# Reshaping a nanobody against a Glomeromycetes protein

We start with a nanobody that lies across one helix of its target and reaches the loops beside it. The target is a ribosomal protein/NADH dehydrogenase domain-containing protein from Glomeromycetes, possibly just one domain of it.

Target sequence: MSKNIVKKIPISNLSRKIIDLRTGLGAVKLKPVVKKISLVYSVKNDNAGARYFKKENLPRIIYNNPGLPIEVSVLKEKGVKPTLTIEFDNSKDEIIDLTKKMSEDICIEFIQITDAKPAILI

Starting nanobody: QVQLVESGGGLVQAGGSLRLSCAASGSISSLKWMGWYRQAPGKQRDFLAVIFSNGSIYYADSVKGRFTISRDNAKNTAYLQMNSLKVEDTAVYYCAARDRVSRSSPYWGQGTQVTVSS

Every structure and outcome we discuss is a computational prediction, and none is measured. Numbering runs sequentially along each chain, without an antibody scheme.

The binder's Trp33, Phe47 and Val50 gather around Ile108 on the target helix, and Tyr37 hydrogen-bonds to the target's Asp105. CDR2 covers a hydrophobic patch formed by the target's Leu25, Val28, Ile111 and Pro118. CDR1 and CDR3 meet at the target's Gln112, while CDR3 arginines pair with its Glu94 and Glu109.

Changes always refer to the binder. Each design is built on the running best and compared with it.

## 1. N54H/Y59E/R98L

The binder's Asn54 grazes target residues Asp115 to Lys117, Tyr59 brushes Gly24 and Leu25, and Arg98 forms a salt bridge with Glu109. Changing all three is predicted to make binding far worse. No reliable pose emerges, so we cannot tell which change is responsible.

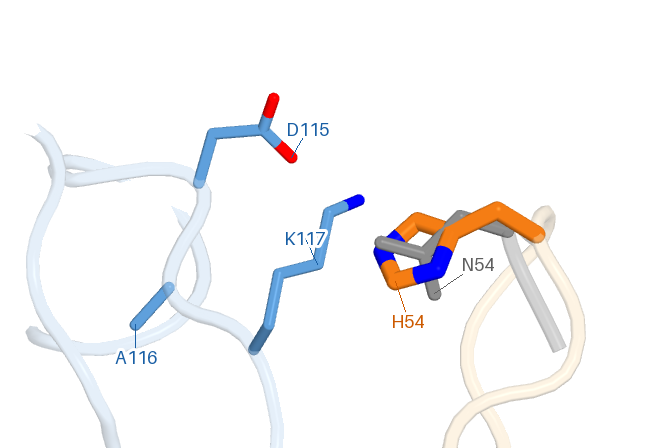
N54H laid onto the earlier pose near Asp115, Ala116 and Lys117, with the old side chain gray, the new one orange and target residues blue. Throughout, dashed lines are the polar contacts of just the one model drawn; only those that persist from model to model count as bonds in the text.

## 2. Y58D/R98Q/R100L

The binder's Tyr58 lies on the hydrophobic patch, Arg98 pairs with Glu109, and Arg100 makes a backbone hydrogen bond to Gln112. This mutant is computed to be strongly affinity-reducing. The nanobody docks differently: Asp58 meets the target's Ile18 and pairs with Arg22, Gln98 finds no lasting partner, and Leu100 skims Ile120. A carboxylate plausibly suits the original patch poorly, though the changes are not separated.

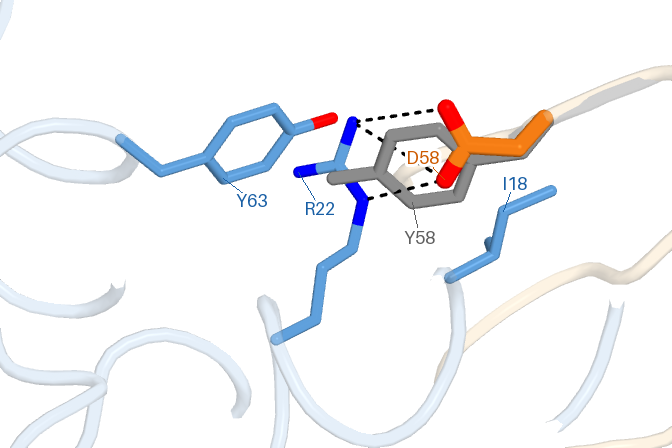
Y58D, with the old binder laid onto the variant's pose, near the target's Ile18, Arg22 and Tyr63.

## 3. S104R

Ser104, in CDR3, has no stable contact with the target. At a glance, S104R seems to hurt predicted binding badly. The arginine finds no partner either, so the contacts leave this unexplained.

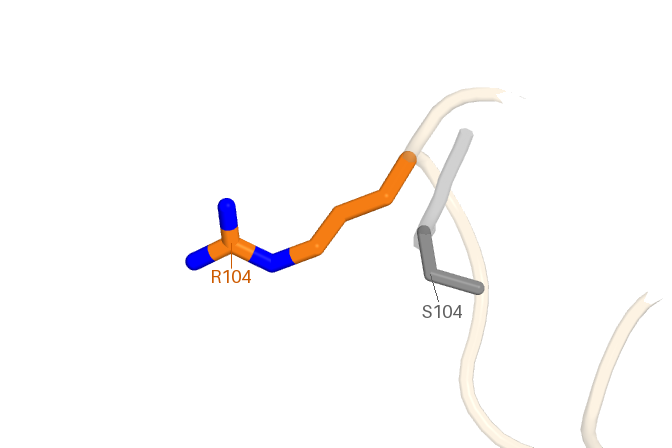
S104R, with no target residue close enough to draw.

## 4. V50T/Y58S/D99E

The binder's Val50 rests on Ile108, Tyr58 covers the patch, and Asp99 makes a backbone hydrogen bond to Gln112. This variant probably binds far worse, according to the prediction. It has no dependable pose. Two nonpolar contact surfaces become smaller or more polar at once, which is a plausible but unseparated cause.

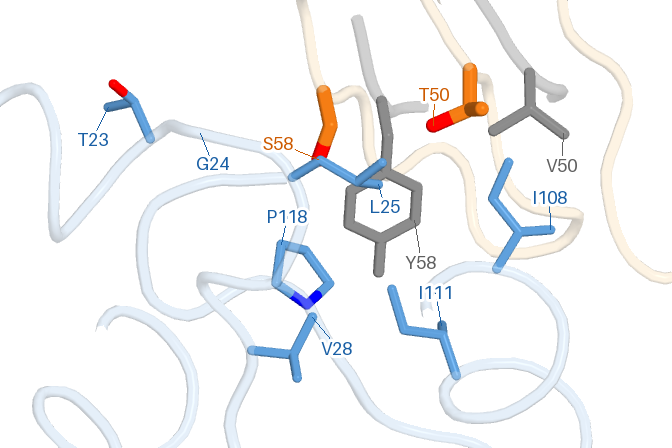
Y58S and V50T among target residues including Leu25, Val28, Ile108, Ile111 and Pro118.

## 5. R100F

Arg100 makes its backbone hydrogen bond to the target's Gln112. Phenylalanine here is predicted to make the nanobody bind worse. Phe100 only brushes Gln112, and the bond is gone. Perhaps the ring shifts the loop, since a side chain can influence even a backbone contact.

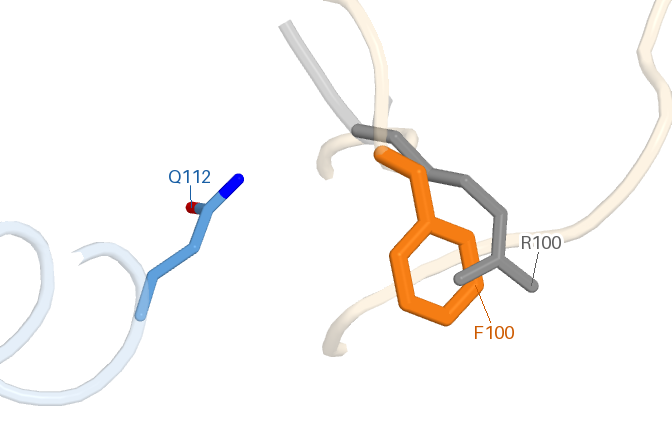
R100F beside the target's Gln112.

## 6. S102D

Ser102 sits against the target's Ile113. We can class S102D as roughly neutral for computed affinity. Asp102 makes no lasting contact, and Arg100 loses its bond to Gln112. Apparently these contacts can go at little net cost.

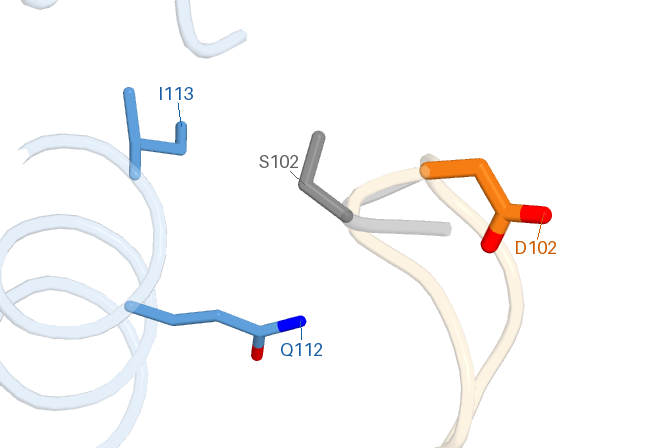
S102D near the target's Gln112 and Ile113.

## 7. S102A

We take the same serine, against Ile113, and remove its hydroxyl. S102A seems to help predicted binding, and it becomes the running best. Ala102 only skims Gln112. Meanwhile the binder's Arg98 loses its salt bridge, and its Asp61 comes near the target's like-charged Glu56. A small nonpolar residue may suit this loop, but the contacts do not account for the gain.

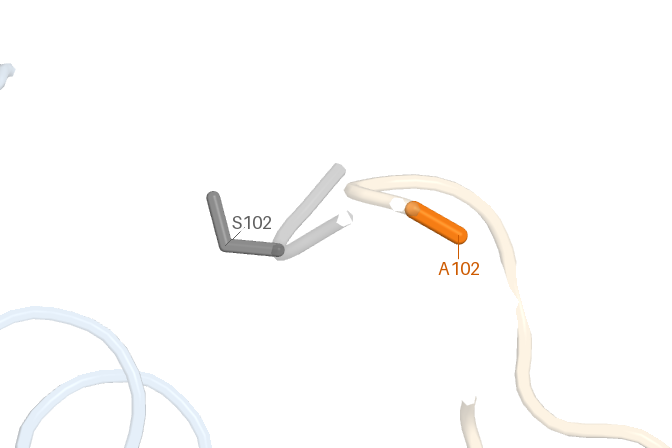
S102A, with the old binder laid onto the variant's pose and no target residue close enough to draw.

## 8. S56R/Y58P/R103W

The binder's Ser56 touches Pro118, and Tyr58 lies on Leu25, Val28 and Ile111. Arg103 pairs with Glu94 and hydrogen-bonds to the backbone of Ile95. The variant is expected to bind far worse. No credible pose forms. Losing the ring, constraining the backbone with proline and removing a charge pair could each contribute.

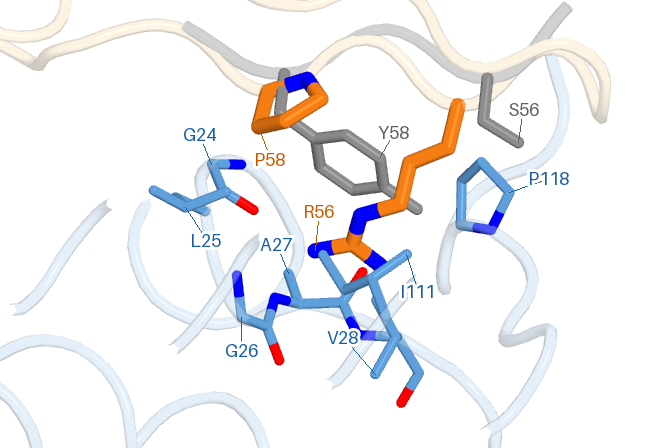
Y58P and S56R laid onto the earlier pose, near the target's Leu25, Val28, Ile111 and Pro118.

## 9. Y58F

Now Tyr58, on the target's Leu25, Val28 and Ile111, loses only its hydroxyl. This makes the nanobody bind better in the prediction, so Y58F joins S102A in the running best. Phe58 keeps those contacts and also reaches Pro118, while the binder's Asn54 settles against Lys117. The likely reason is that a plain ring fits these nonpolar surroundings without a polar group to satisfy.

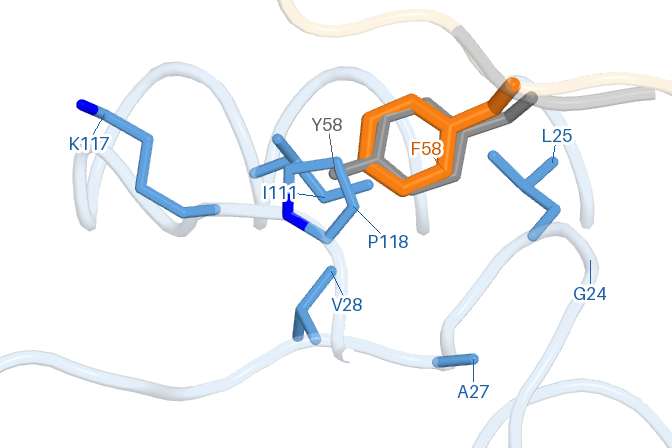
Y58F among target residues including Leu25, Val28, Ile111, Lys117 and Pro118.

## 10. F58I

Phe58 spans the target's Leu25, Val28, Ile111 and Pro118. The isoleucine mutant falls in the strongly affinity-reducing class, as computed. It yields no trustworthy pose. Hydrophobicity alone appears insufficient: a shorter, branched side chain probably cannot cover the patch as a flat ring does.

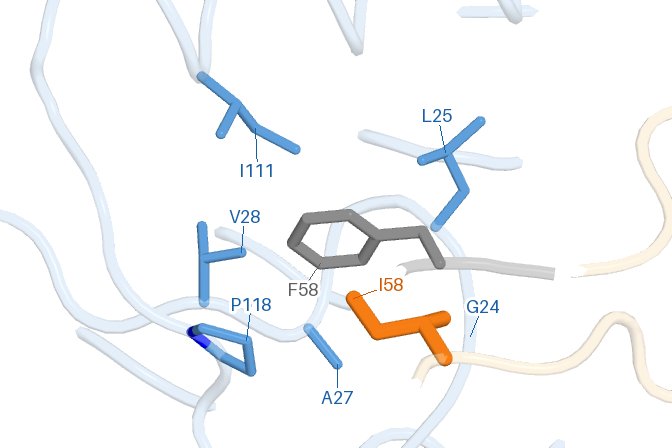
F58I near the target's Leu25, Val28, Ile111 and Pro118.

## 11. D99R

Asp99 makes a backbone hydrogen bond to the target's Gln112. Reversing its charge looks about neutral for predicted binding. Arg99 keeps the bond, although Ala102 loses a contact it has with Ile113 in the running best. A contact made through the backbone may explain why either charge serves.

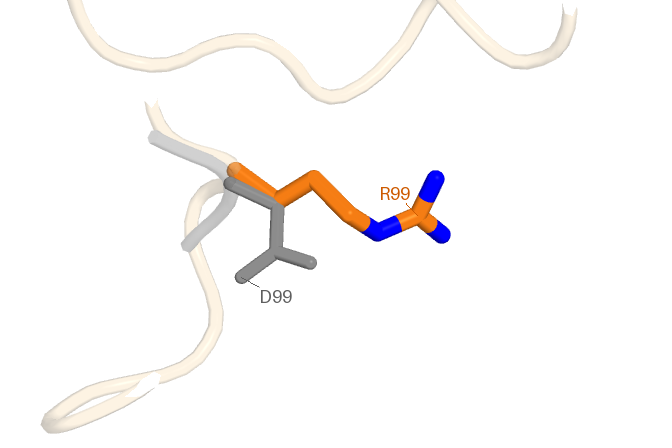
D99R, with no target residue close enough to draw.

## 12. R98L

In the current running best, Arg98 again pairs with the target's Glu109. The R98L variant probably binds far worse, by the prediction. Leu98 merely grazes Gln112. The binder also loses Asn54 against Lys117, the Asp99 bond to Gln112, and Ala102 against Ile113. This suggests a disturbance well beyond the missing salt bridge.

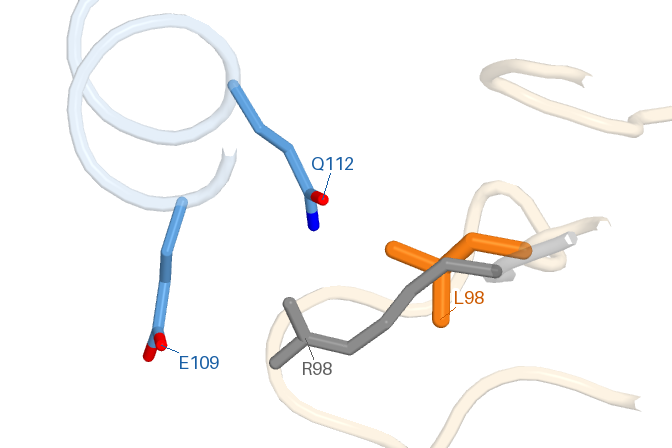
R98L near the target's Glu109 and Gln112.

## 13. R98H

Histidine now replaces the same arginine, the partner of Glu109. It is modelled to make binding far worse. His98 hydrogen-bonds to the target's Gln112, but the salt bridge goes, as does Asn54's contact with Lys117. Since design 7 improves without that bridge, the fit of the replacement may matter alongside its charge.

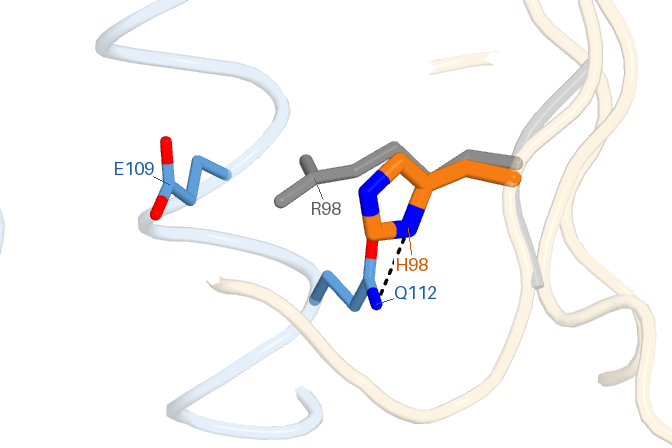
R98H beside the target's Glu109 and Gln112.

## 14. S56G/D99T/S104R

The binder's Ser56 rests on Pro118, Asp99 makes its backbone bond to Gln112, and Ser104 has no stable partner. This mutant is computed to be affinity-enhancing, and all three changes enter the running best.

Gly56 only brushes Pro118, Thr99 keeps the backbone bond, and Arg104 still has no partner. Around them, the interface shifts. The binder's Phe52 trades Gln112 for Ile108, Asn54 trades its Lys117 contact for a hydrogen bond to the Ala116 backbone, and Phe58 gains Gly24. Its Gln44 loses a contact with Met102.

Glycine may let CDR2 settle differently, but no single change can take the credit. Notice that S104R is predicted to be very damaging alone in design 3, so context evidently matters.

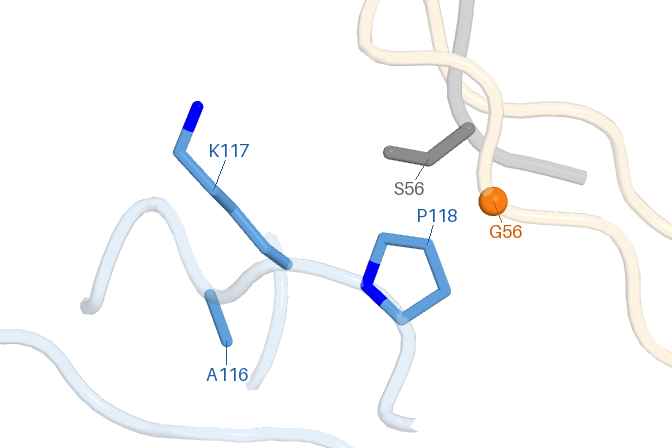
S56G near the target's Ala116, Lys117 and Pro118.

## 15. G56E/F58Y/R103D

The binder's Gly56 skims Pro118, Phe58 now lies on Gly24 and Leu25, and Arg103 pairs with Glu94. Together these changes seem to hurt predicted binding severely.

Glu56 forms a salt bridge with Lys117, Tyr58 covers the original patch, and the framework gains polar contacts with the target's Arg60 and Thr23. However, Asp103 has no partner, and the binder loses Asn54's bond to Ala116, Phe52's contact with Ile108, and a salt bridge from Lys32 to Asp115. Placing an acid toward Glu94 and unsettling CDR2 may outweigh the new pairings.

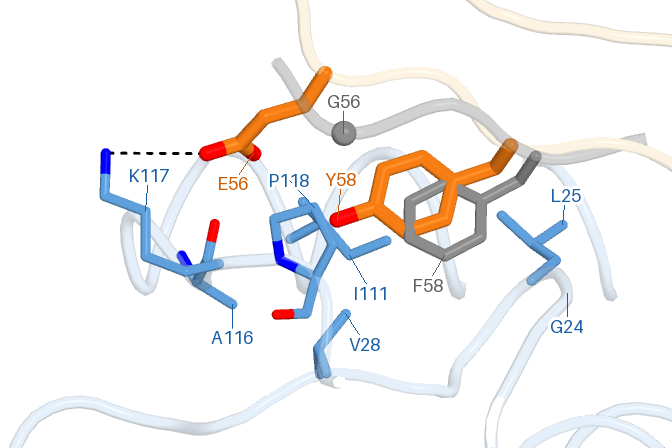
F58Y and G56E near the target's Gly24, Leu25, Val28, Ile111, Lys117 and Pro118.

## 16. N54Y

Asn54 hydrogen-bonds to the backbone of the target's Ala116. The N54Y variant is expected to bind far worse. Yet Tyr54 keeps that bond and adds packing against Lys117 and Pro118. Across the interface, Arg98 regains Glu109 while Arg103 loses Glu94. The bulky ring may tilt the binder, though the contacts do not clearly explain so large a drop.

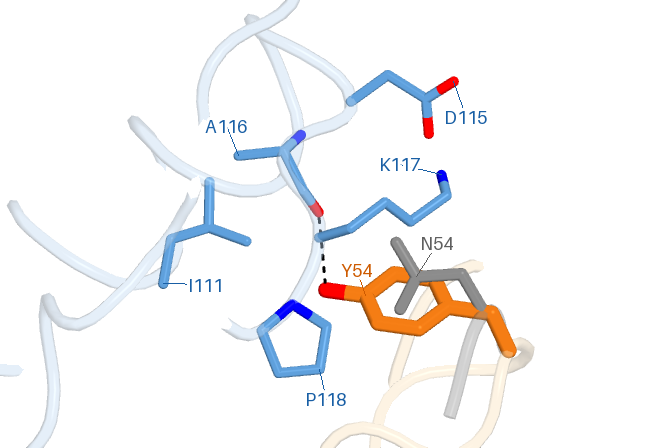
N54Y beside the target's Ile111, Asp115, Ala116, Lys117 and Pro118.

## 17. F58T/R98A/T99Y

The binder's Phe58 lies on Gly24 and Leu25, Arg98 rests against Gln112, and Thr99 makes its backbone bond to that same glutamine. These changes make the nanobody bind far worse in the prediction. No convincing pose appears. Losing the ring echoes design 10, but the other changes may contribute.

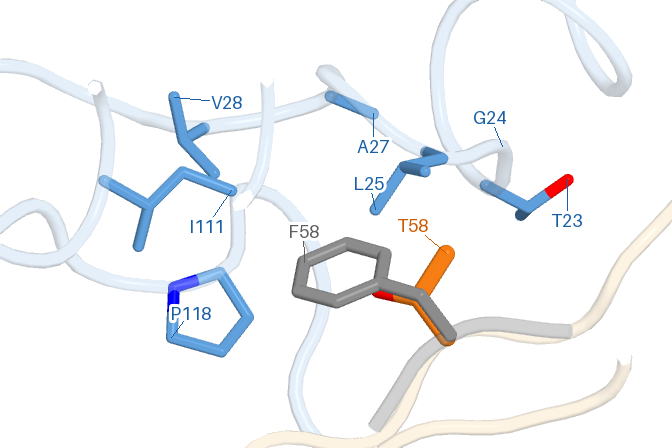
F58T near target residues including Gly24, Leu25, Val28, Ile111 and Pro118.

## 18. R98G

Arg98 leans on the target's Gln112, with no salt bridge in this running best. R98G classes as about neutral for computed affinity, and it is not carried forward. Gly98 just brushes Gln112, and Arg103 loses its pairing with Glu94. The arginine may matter less in this shifted interface, or glycine may avoid a poor fit that leucine and histidine create. The different backgrounds prevent us from deciding.

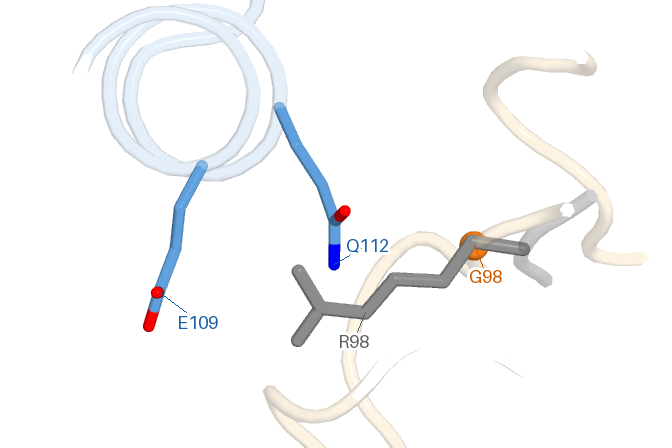
R98G near the target's Glu109 and Gln112.

## What this target wants

The overall best is design 14, which carries S56G/Y58F/D99T/S102A/S104R. It is predicted to bind far better than the start, with a confidently modelled interface.

Final nanobody: QVQLVESGGGLVQAGGSLRLSCAASGSISSLKWMGWYRQAPGKQRDFLAVIFSNGGIFYADSVKGRFTISRDNAKNTAYLQMNSLKVEDTAVYYCAARTRVARRSPYWGQGTQVTVSS

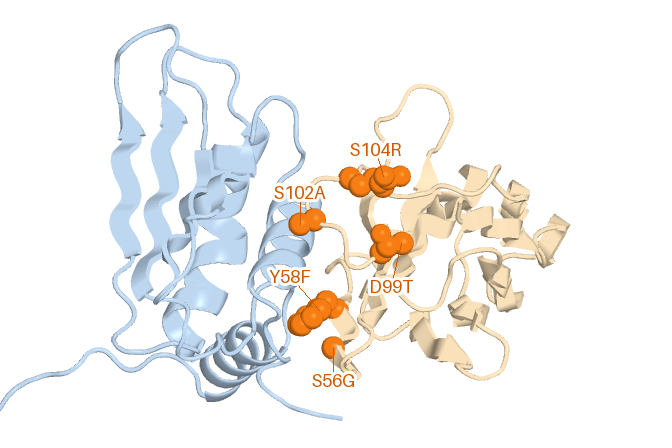
The whole final complex, with the target pale blue, the binder pale orange and side chains that differ from the start as orange spheres.

The predictions favor nonpolar cover for the target's Ile108, Ile111 and Leu25, supplied by the binder's Trp33, Phe47, Val50, Phe52 and Phe58. The clearest preference is for an aromatic ring at 58, with phenylalanine ahead of tyrosine. Most of the other residues in this group are untested by substitution.

Around that core, the favored design hydrogen-bonds to the target's Gln112 through Trp33 and Thr99, to Asp105 through Tyr37, and to the Ala116 backbone through the compact Asn54. The binder's Lys32 and Arg103 supply positive partners for Asp115 and Glu94. Alanine is favored at 102, and position 99 tolerates quite different side chains. Gly56, Thr99 and Arg104 are supported as improvements only together.

The predictions argue against losing the ring at 58, or placing tyrosine at 54, phenylalanine at 100, or leucine or histidine at 98. They also caution against chasing extra contacts, because a new salt bridge or added packing can accompany much weaker predicted binding.